# Side-chain swaps in a minibinder against YoeB

The target is the bacterial endoribonuclease YoeB.

Target sequence: MRLVWDPSAWEDYTHWQTIDRRVLKRVNTLIDSCLREPFAGIGKPEQLKYGAQGAWSRRITDEHRLVYLVDGDDLVILQARYHY

Starting binder: MEILYYDDEDFEAEVIVDEDKKTAIMHIILKDKGITKKETLEIAFDVYISTKIMLPSASNLERVEVIWRFKGESEGSSKKAIYYAGKPIKEIN

Here is the predicted structure of the unmutated complex.
């Protein structure tokens, strides 16, 4: 699968590069897991409930989620900081 | 300005995107009085993500204002919260 970044998700990722390398390591681990098995694995993968067709969420920490979409051969990272 | 409409079993939503200002306004009408605040914030987040998927102009939003009420209530009863670049919603009254 190709890894594709929404611009705001890339901003989230670079935020972790400068602010918290432990969180960055967790994000990297989650993305690697998604690339092998996008709908199962670590971080309690869940599909978004309301209208976000095919988007999924995994837990980075209690405060933060990795939000992603599988679009053909692309793993699209939509967000990597905060949650609702 | 671009406008998206959502019509779901539990809610209706209108999202108005201003790409130049990197802002959006999301109006939600909840169809069931049993919908909790937590569920409303889940709806808003999911609609925000869906908007980013459907509209390229929404990919760089910095601020999203979320306004919601229950169906049948006046607009004056609406609640408001603000997202900042995916940050947690903070209720503002």
């Amino acid at each position: 699968m190709r890894l594709v970044w929404d611009p705001s998700a890339w901003e989230d990722y670079t935020h972790w590069q400068t602010i918290d390398r432990r969180v960055l390591k967790r994000v990297n681990t989650l993305i690697d897991s998604c690339l092998r098995e996008p709908f199962a694995g670590i971080g309690k993968p869940e599909q978004l409930k309301y209208g976000a067709q095919g988007a999924w969420s995994r837990r980075i920490t209690d405060e933060h989620r990795l939000v992603y979409l599988v679009d053909g051969d692309d793993l699209v990272i939509l967000q990597a900081r905060y949650h609702y | 300005m671009e406008i998206l409409y959502y019509d779901d079993e539990d809610f209706e939503a209108e999202v108005i995107v201003d790409e130049d200002k990197k802002t959006a306004i999301m109006h939600i009408i909840l169809k069931d009085k049993g919908i909790t605040k937590k569920e409303t914030l889940e709806i808003a987040f999911d609609v925000y993500i869906s908007t980013k998927i459907m509209l390229p102009s929404a990919s760089n939003l910095e601020r999203v204002e979320v306004i919601w009420r229950f169906k049948g209530e006046s607009e004056g009863s609406s609640k408001k919260a603000i997202y900042y670049a995916g940050k947690p919603i903070k209720e503002i009254n």

None of these binders has been made or tested, and all structures and binding effects are computed predictions.

## Y83F

Is the binder's Y83F mutant predicted to bind YoeB more strongly? No, it appears comparable to the starting design, which stays. Position 83, in binder strand 5, makes no lasting target contact as either tyrosine or phenylalanine. Binder F45 picks up a contact with target H83, to no evident benefit.

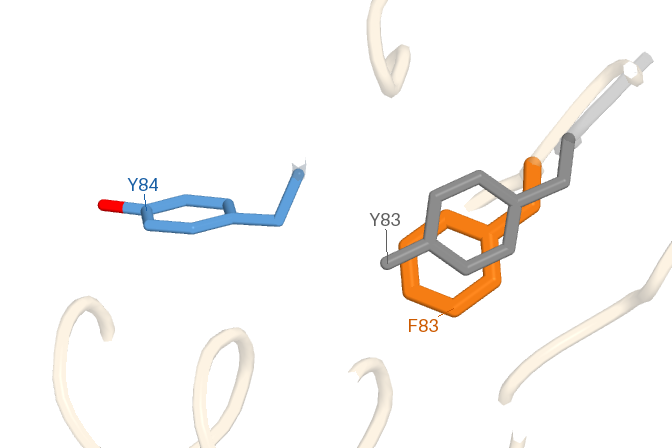
Y83F is shown with target Y84, with the old side chain in gray, the new one in orange and the target in blue. Throughout, dashed lines are the polar contacts of just the one model drawn; the text goes by what most predictions agree on, which may be fewer bonds.

## I53M

Say we put I53M into the binder: gain, loss, or no real change? The prediction is a large loss, so I53 stays. From binder helix 1, the isoleucine rests against target L69 and L78, whereas the methionine cannot be placed reliably. Both are hydrophobic, so these leucines may need a compact, branched partner.

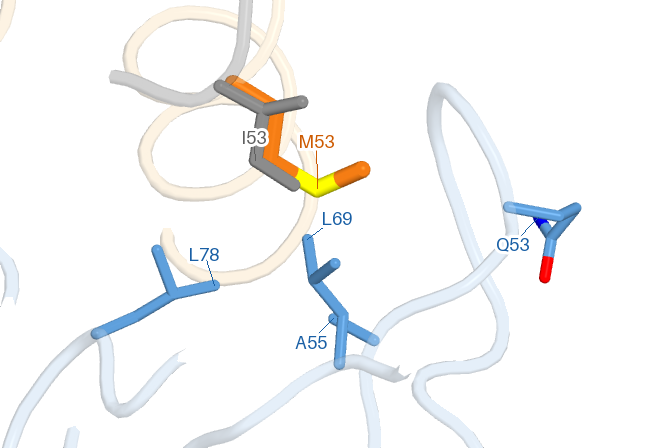
I53M is shown with target Q53, A55, L69 and L78.

## N60Y

Before N60Y goes on an order sheet, is it expected to hurt binding? No, it is predicted to help greatly, and this mutant becomes the best design so far. In binder helix 2, both asparagine and tyrosine lie against target P7. An aromatic ring offers proline a broad face to stack on, which plausibly explains the gain. Elsewhere, binder F45 meets target H83 and binder I49 meets target Q79, while binder K52 trades its salt bridge with target D6 for a hydrogen bond to target Q79.

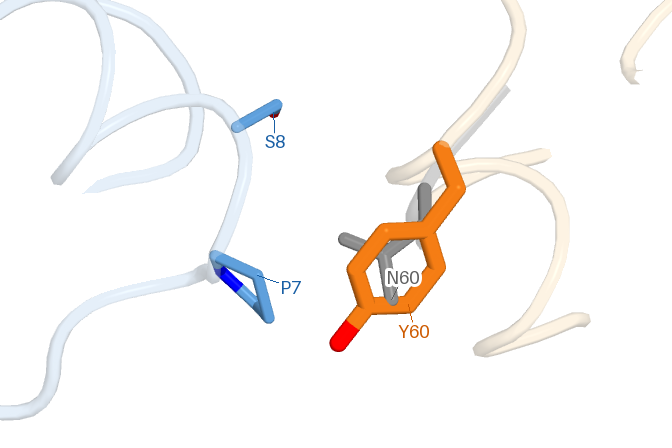
N60Y is shown with target P7 and S8.

## S59A

Which is predicted to bind more strongly, S59A or the best design so far? The best design so far does, and it keeps its serine. In binder helix 2, S59 touches target P7 and hydrogen-bonds to target D6. Alanine preserves the proline contact but has no hydroxyl for the bond, a likely cause of the loss. Binder K52 regains its salt bridge with target D6, but the bridge from binder E42 to target K49 disappears, as do the contacts of binder I49 and K52 with target Q79.

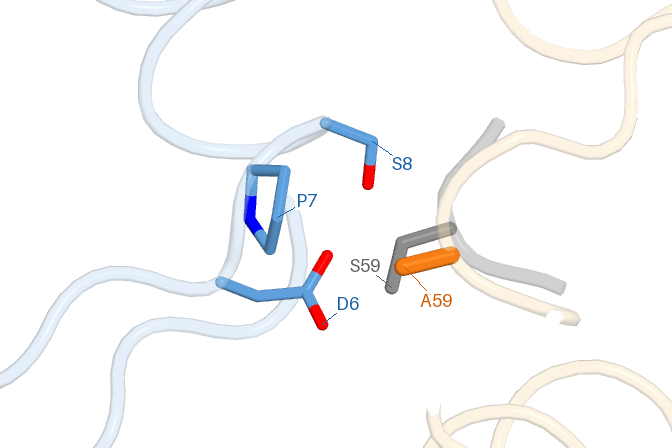
S59A is shown with target D6, P7 and S8.

## I89L

Does I89L strengthen predicted binding? No, the mutant looks about the same and is not kept. Neither side chain at this binder loop position stays in contact with the target. Neighboring binder P88 settles against target Y82, apparently to little effect.

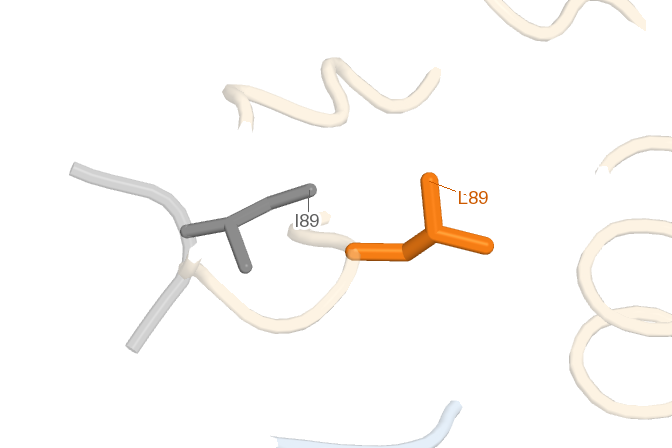
I89L is shown with the old binder laid onto the new pose and no target residue near enough to draw.

## K87D

Suppose we introduce K87D: does modelled binding rise, fall or hold? It holds, and K87 stays. Lysine and aspartate in this binder loop both merely graze target Y82. Since the swap reverses the charge, electrostatics here probably matter little.

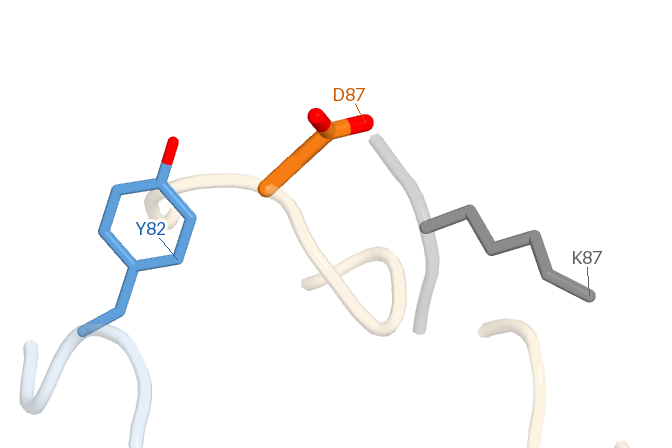
K87D is shown with target Y82, with the old binder laid onto the new pose.

## I43S

Would ordering I43S mean giving up predicted affinity? Yes, a great deal, so the swap is dropped. Both residues, in binder helix 1, contact target Y50, but small, polar serine likely covers the ring poorly. Neighbors lose contacts too: binder E42 gives up its salt bridge to target K49 and its hydrogen bond to target Y84, and binder F45 also comes away from that tyrosine.

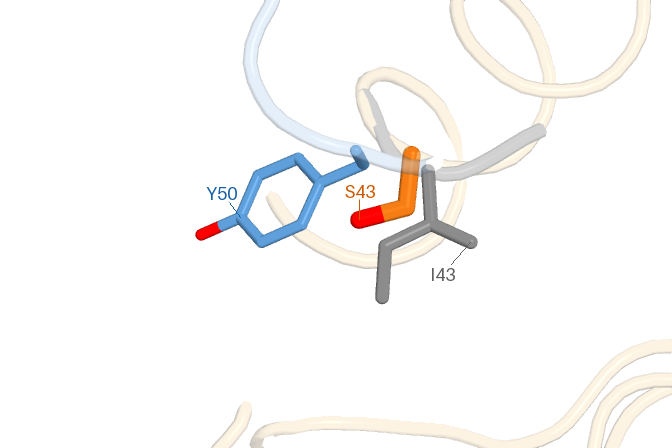
I43S is shown with target Y50.

## F45N

How does F45N rank against the best design so far? The mutant is predicted to bind far more weakly, and F45 stays. The phenylalanine extends from binder helix 1 across target V67, Q79, H83 and Y84. Asparagine reaches only the last of these, suggesting that the patch needs a large ring to cover it. Binder K38 also loses its contact with target Y84, and binder E42 its bonds to target K49 and Y84. New contacts from binder Y83 to target Y84 and binder P88 to target Y82 do not compensate.

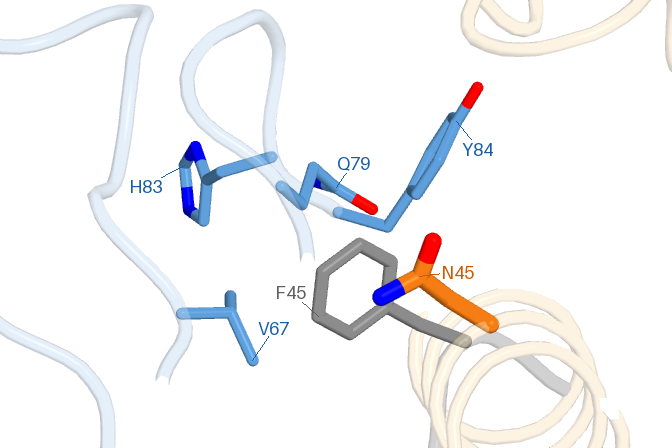
F45N is shown with target V67, Q79, H83 and Y84.

## D8L

Is the D8L mutant expected to hold the target more tightly? Yes, and the swap joins N60Y in the best design so far. The aspartate in binder strand 1 has no persistent target contact, while leucine brushes target Y50, G51 and A52. A nonpolar side chain may suit this uncharged stretch of loop better, though such light contact leaves the explanation tentative. Binder P88 also meets target Y82. The salt bridge from binder E42 to target K49 is lost, so it seems dispensable.

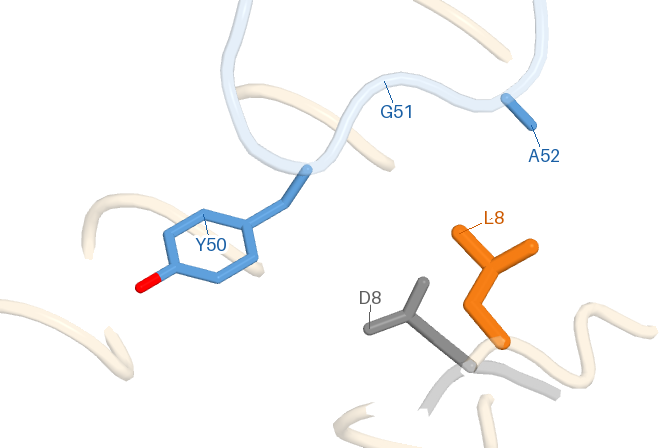
D8L is shown with target Y50, G51 and A52.

## S59H

If we build in S59H, is the forecast a gain, a loss or little change? It is a large loss, and serine stays. Histidine lies against target D6 and P7 but lacks serine's hydrogen bond to the aspartate, and its ring may be too bulky here. Binder K52 forms a salt bridge with target D6, while binder I49 leaves target Q79 and binder S50 loses its hydrogen bond to the backbone of target A52.

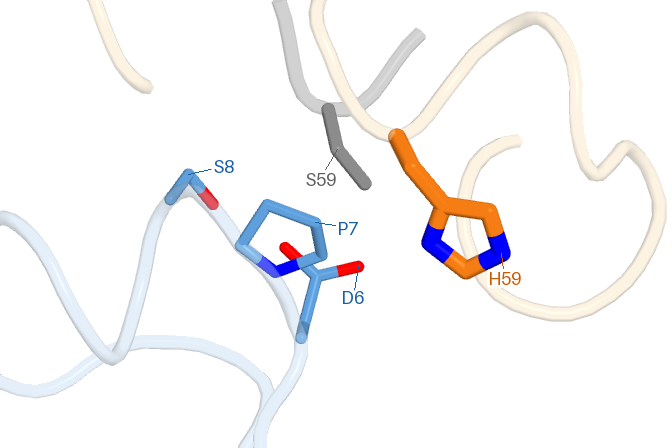
S59H is shown with target D6, P7 and S8.

## K87W

Before ordering K87W, should we expect binding to suffer? No, the swap is predicted to be essentially neutral, and it is not carried forward. Lysine skims target Y82, and tryptophan extends that faint contact to target Q79 and H83. The large ring probably buries too little surface from this loop to matter.

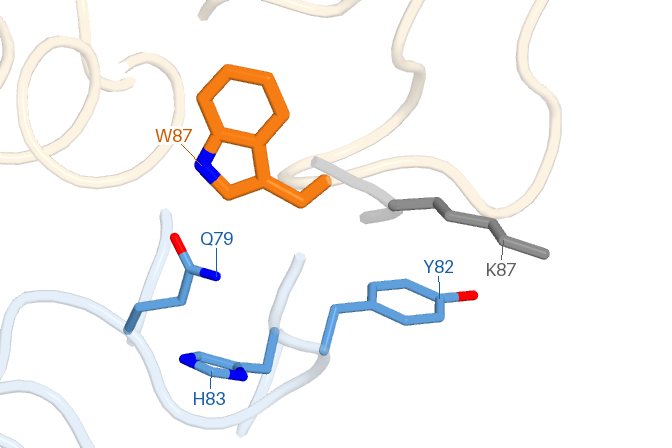
K87W is shown with target Q79, Y82 and H83.

## I43L

Between I43L and the best design so far, which has the stronger computed binding? The best design so far leads by a wide margin and keeps I43. Leucine, like isoleucine, sits against target Y50, and the only contact lost is the hydrogen bond from binder S50 to the backbone of target A52. That hardly explains so large a drop. Together with I43S, the result suggests that isoleucine's particular shape matters, with its branch close to the backbone.

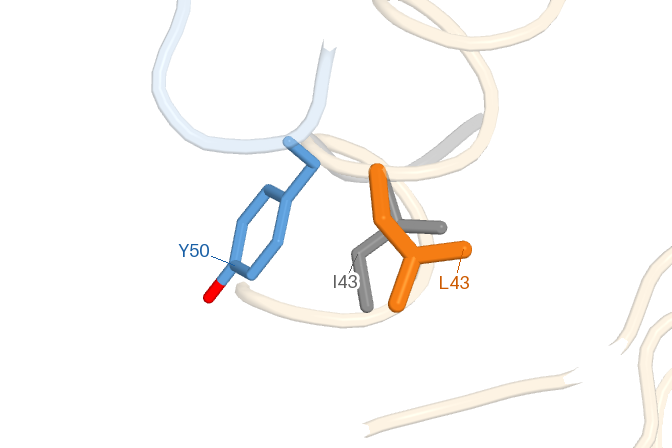
I43L is shown with target Y50.

## K87Q

Is K87Q predicted to improve binding? No, it appears comparable, so lysine remains. Glutamine makes the same glancing contact with target Y82, and a new contact between binder I89 and target Y84 brings no clear benefit. Positive, negative, aromatic and neutral polar side chains all fare alike here, as might be expected at the rim of an interface.

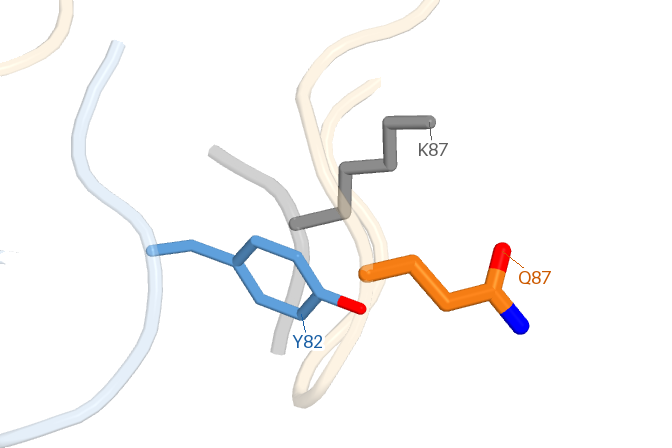
K87Q is shown with target Y82.

## S59N

Say we make the S59N swap: gain, loss, or neither? Predicted binding falls sharply, and the swap is set aside. Asparagine can form hydrogen bonds, yet here it rests on target D6 and P7 without reproducing serine's bond. Binder K52 again pairs with target D6, but binder F45, I49 and S50 lose their respective links to target H83, Q79 and A52. Alanine, histidine and asparagine all lack serine's bond, and the larger ones fare worse, which points to a need for a small hydrogen-bond donor.

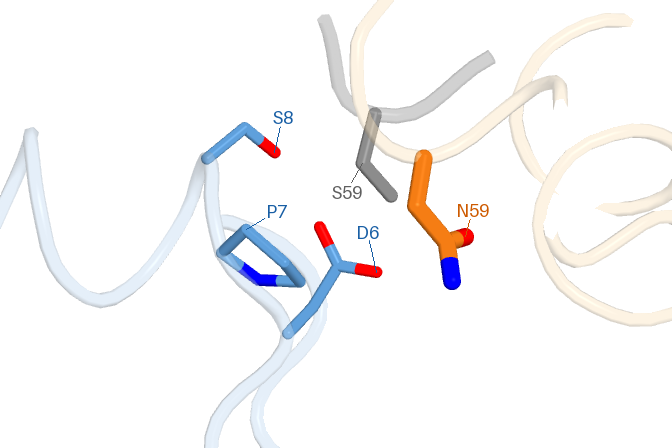
S59N is shown with target D6, P7 and S8.

## K38V

If K38V goes on the order sheet, is there a predicted cost to binding? Yes, a heavy one, so K38 stays. This lysine in binder helix 1 leans on target Y84, whereas valine has no stable target contact. Lysine's long chain can lie along an aromatic ring, and valine is probably too short to do so from here. Binder I49 also parts from target Q79, while binder S50 gains a hydrogen bond to the backbone of target G51.

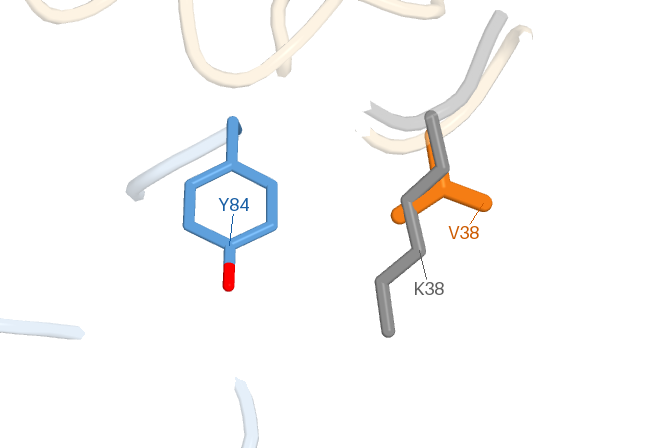
K38V is shown with target Y84.

## A85P

Set A85P beside the best design so far: which should bind more strongly? The mutant is predicted to, and it becomes the best design so far, retaining N60Y and D8L. Neither alanine nor proline in this binder loop maintains contact with the target, although binder S50 gains a backbone hydrogen bond with target Q53. Proline restricts backbone motion and may steady the loop, but the contacts do not establish the cause.

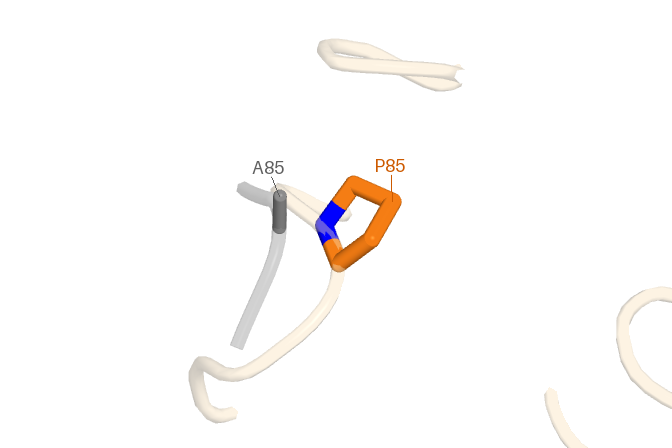
A85P is shown with no target residue near enough to draw.

## F45Y

Is the F45Y mutant predicted to bind more strongly? No, it looks equivalent, and F45 is retained. Tyrosine keeps the ring's contacts with target Q79, H83 and Y84 and adds a hydrogen bond to that glutamine. However, it loses target V67, and binder I49 loses target Q79. The new bond may roughly offset the lost packing.

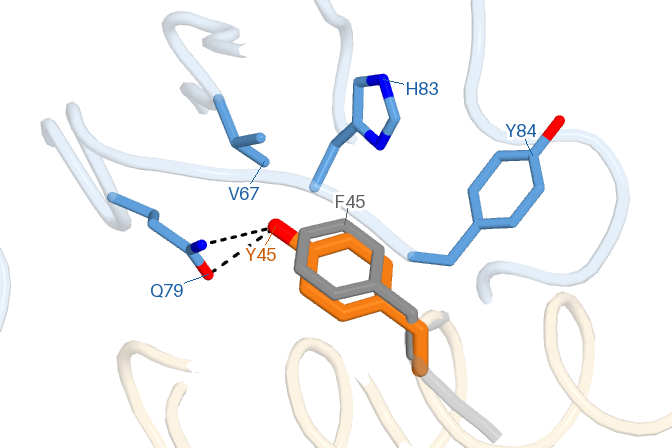
F45Y is shown with target V67, Q79, H83 and Y84.

## What YoeB wants from a binder

The best design overall carries D8L, N60Y and A85P. It is predicted to bind far more strongly than the start, and its interface is modelled with confidence.

Final binder: MEILYYDLEDFEAEVIVDEDKKTAIMHIILKDKGITKKETLEIAFDVYISTKIMLPSASYLERVEVIWRFKGESEGSSKKAIYYPGKPIKEIN

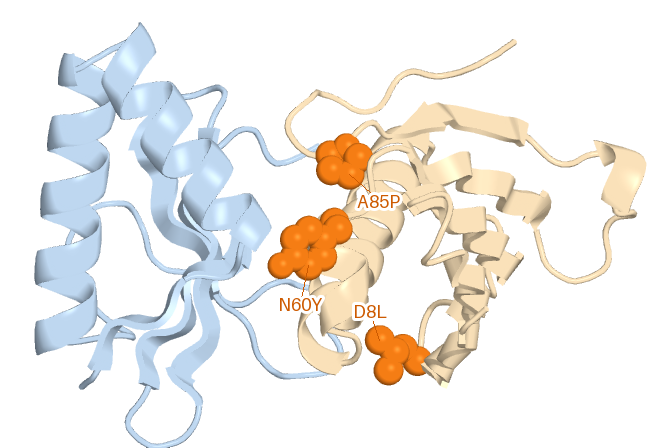
The final complex is shown with the target in pale blue, the binder in pale orange and the side chains from D8L, N60Y and A85P as orange spheres.

The predictions favor a close fit between binder helix 1 and the target's aromatic and aliphatic side chains. They prefer the long lysine at binder position 38 against target Y84, isoleucine at 43 against target Y50, and isoleucine at 53 against target L69 and L78. Binder position 45 does well with either phenylalanine or tyrosine spanning target Q79, H83 and Y84. On the same helix, D46 hydrogen-bonds to the backbone of target K49 and Y50, and binder I49, S50 and K52 add further contacts, though no swap tests these positions directly.

In binder helix 2, the predictions favor serine at 59 to bond with target D6 and tyrosine at 60 to cover target P7. Outside the main contacts, they favor leucine at binder position 8 and proline at 85, and are indifferent to the swaps tried at 83, 87 and 89.

They argue against shortening binder K38, putting small polar residues at 43 or 45, and removing or enlarging the hydroxyl-bearing side chain at 59. Even conservative swaps such as I43L and I53M carry large predicted costs, so shape appears to matter alongside hydrophobicity.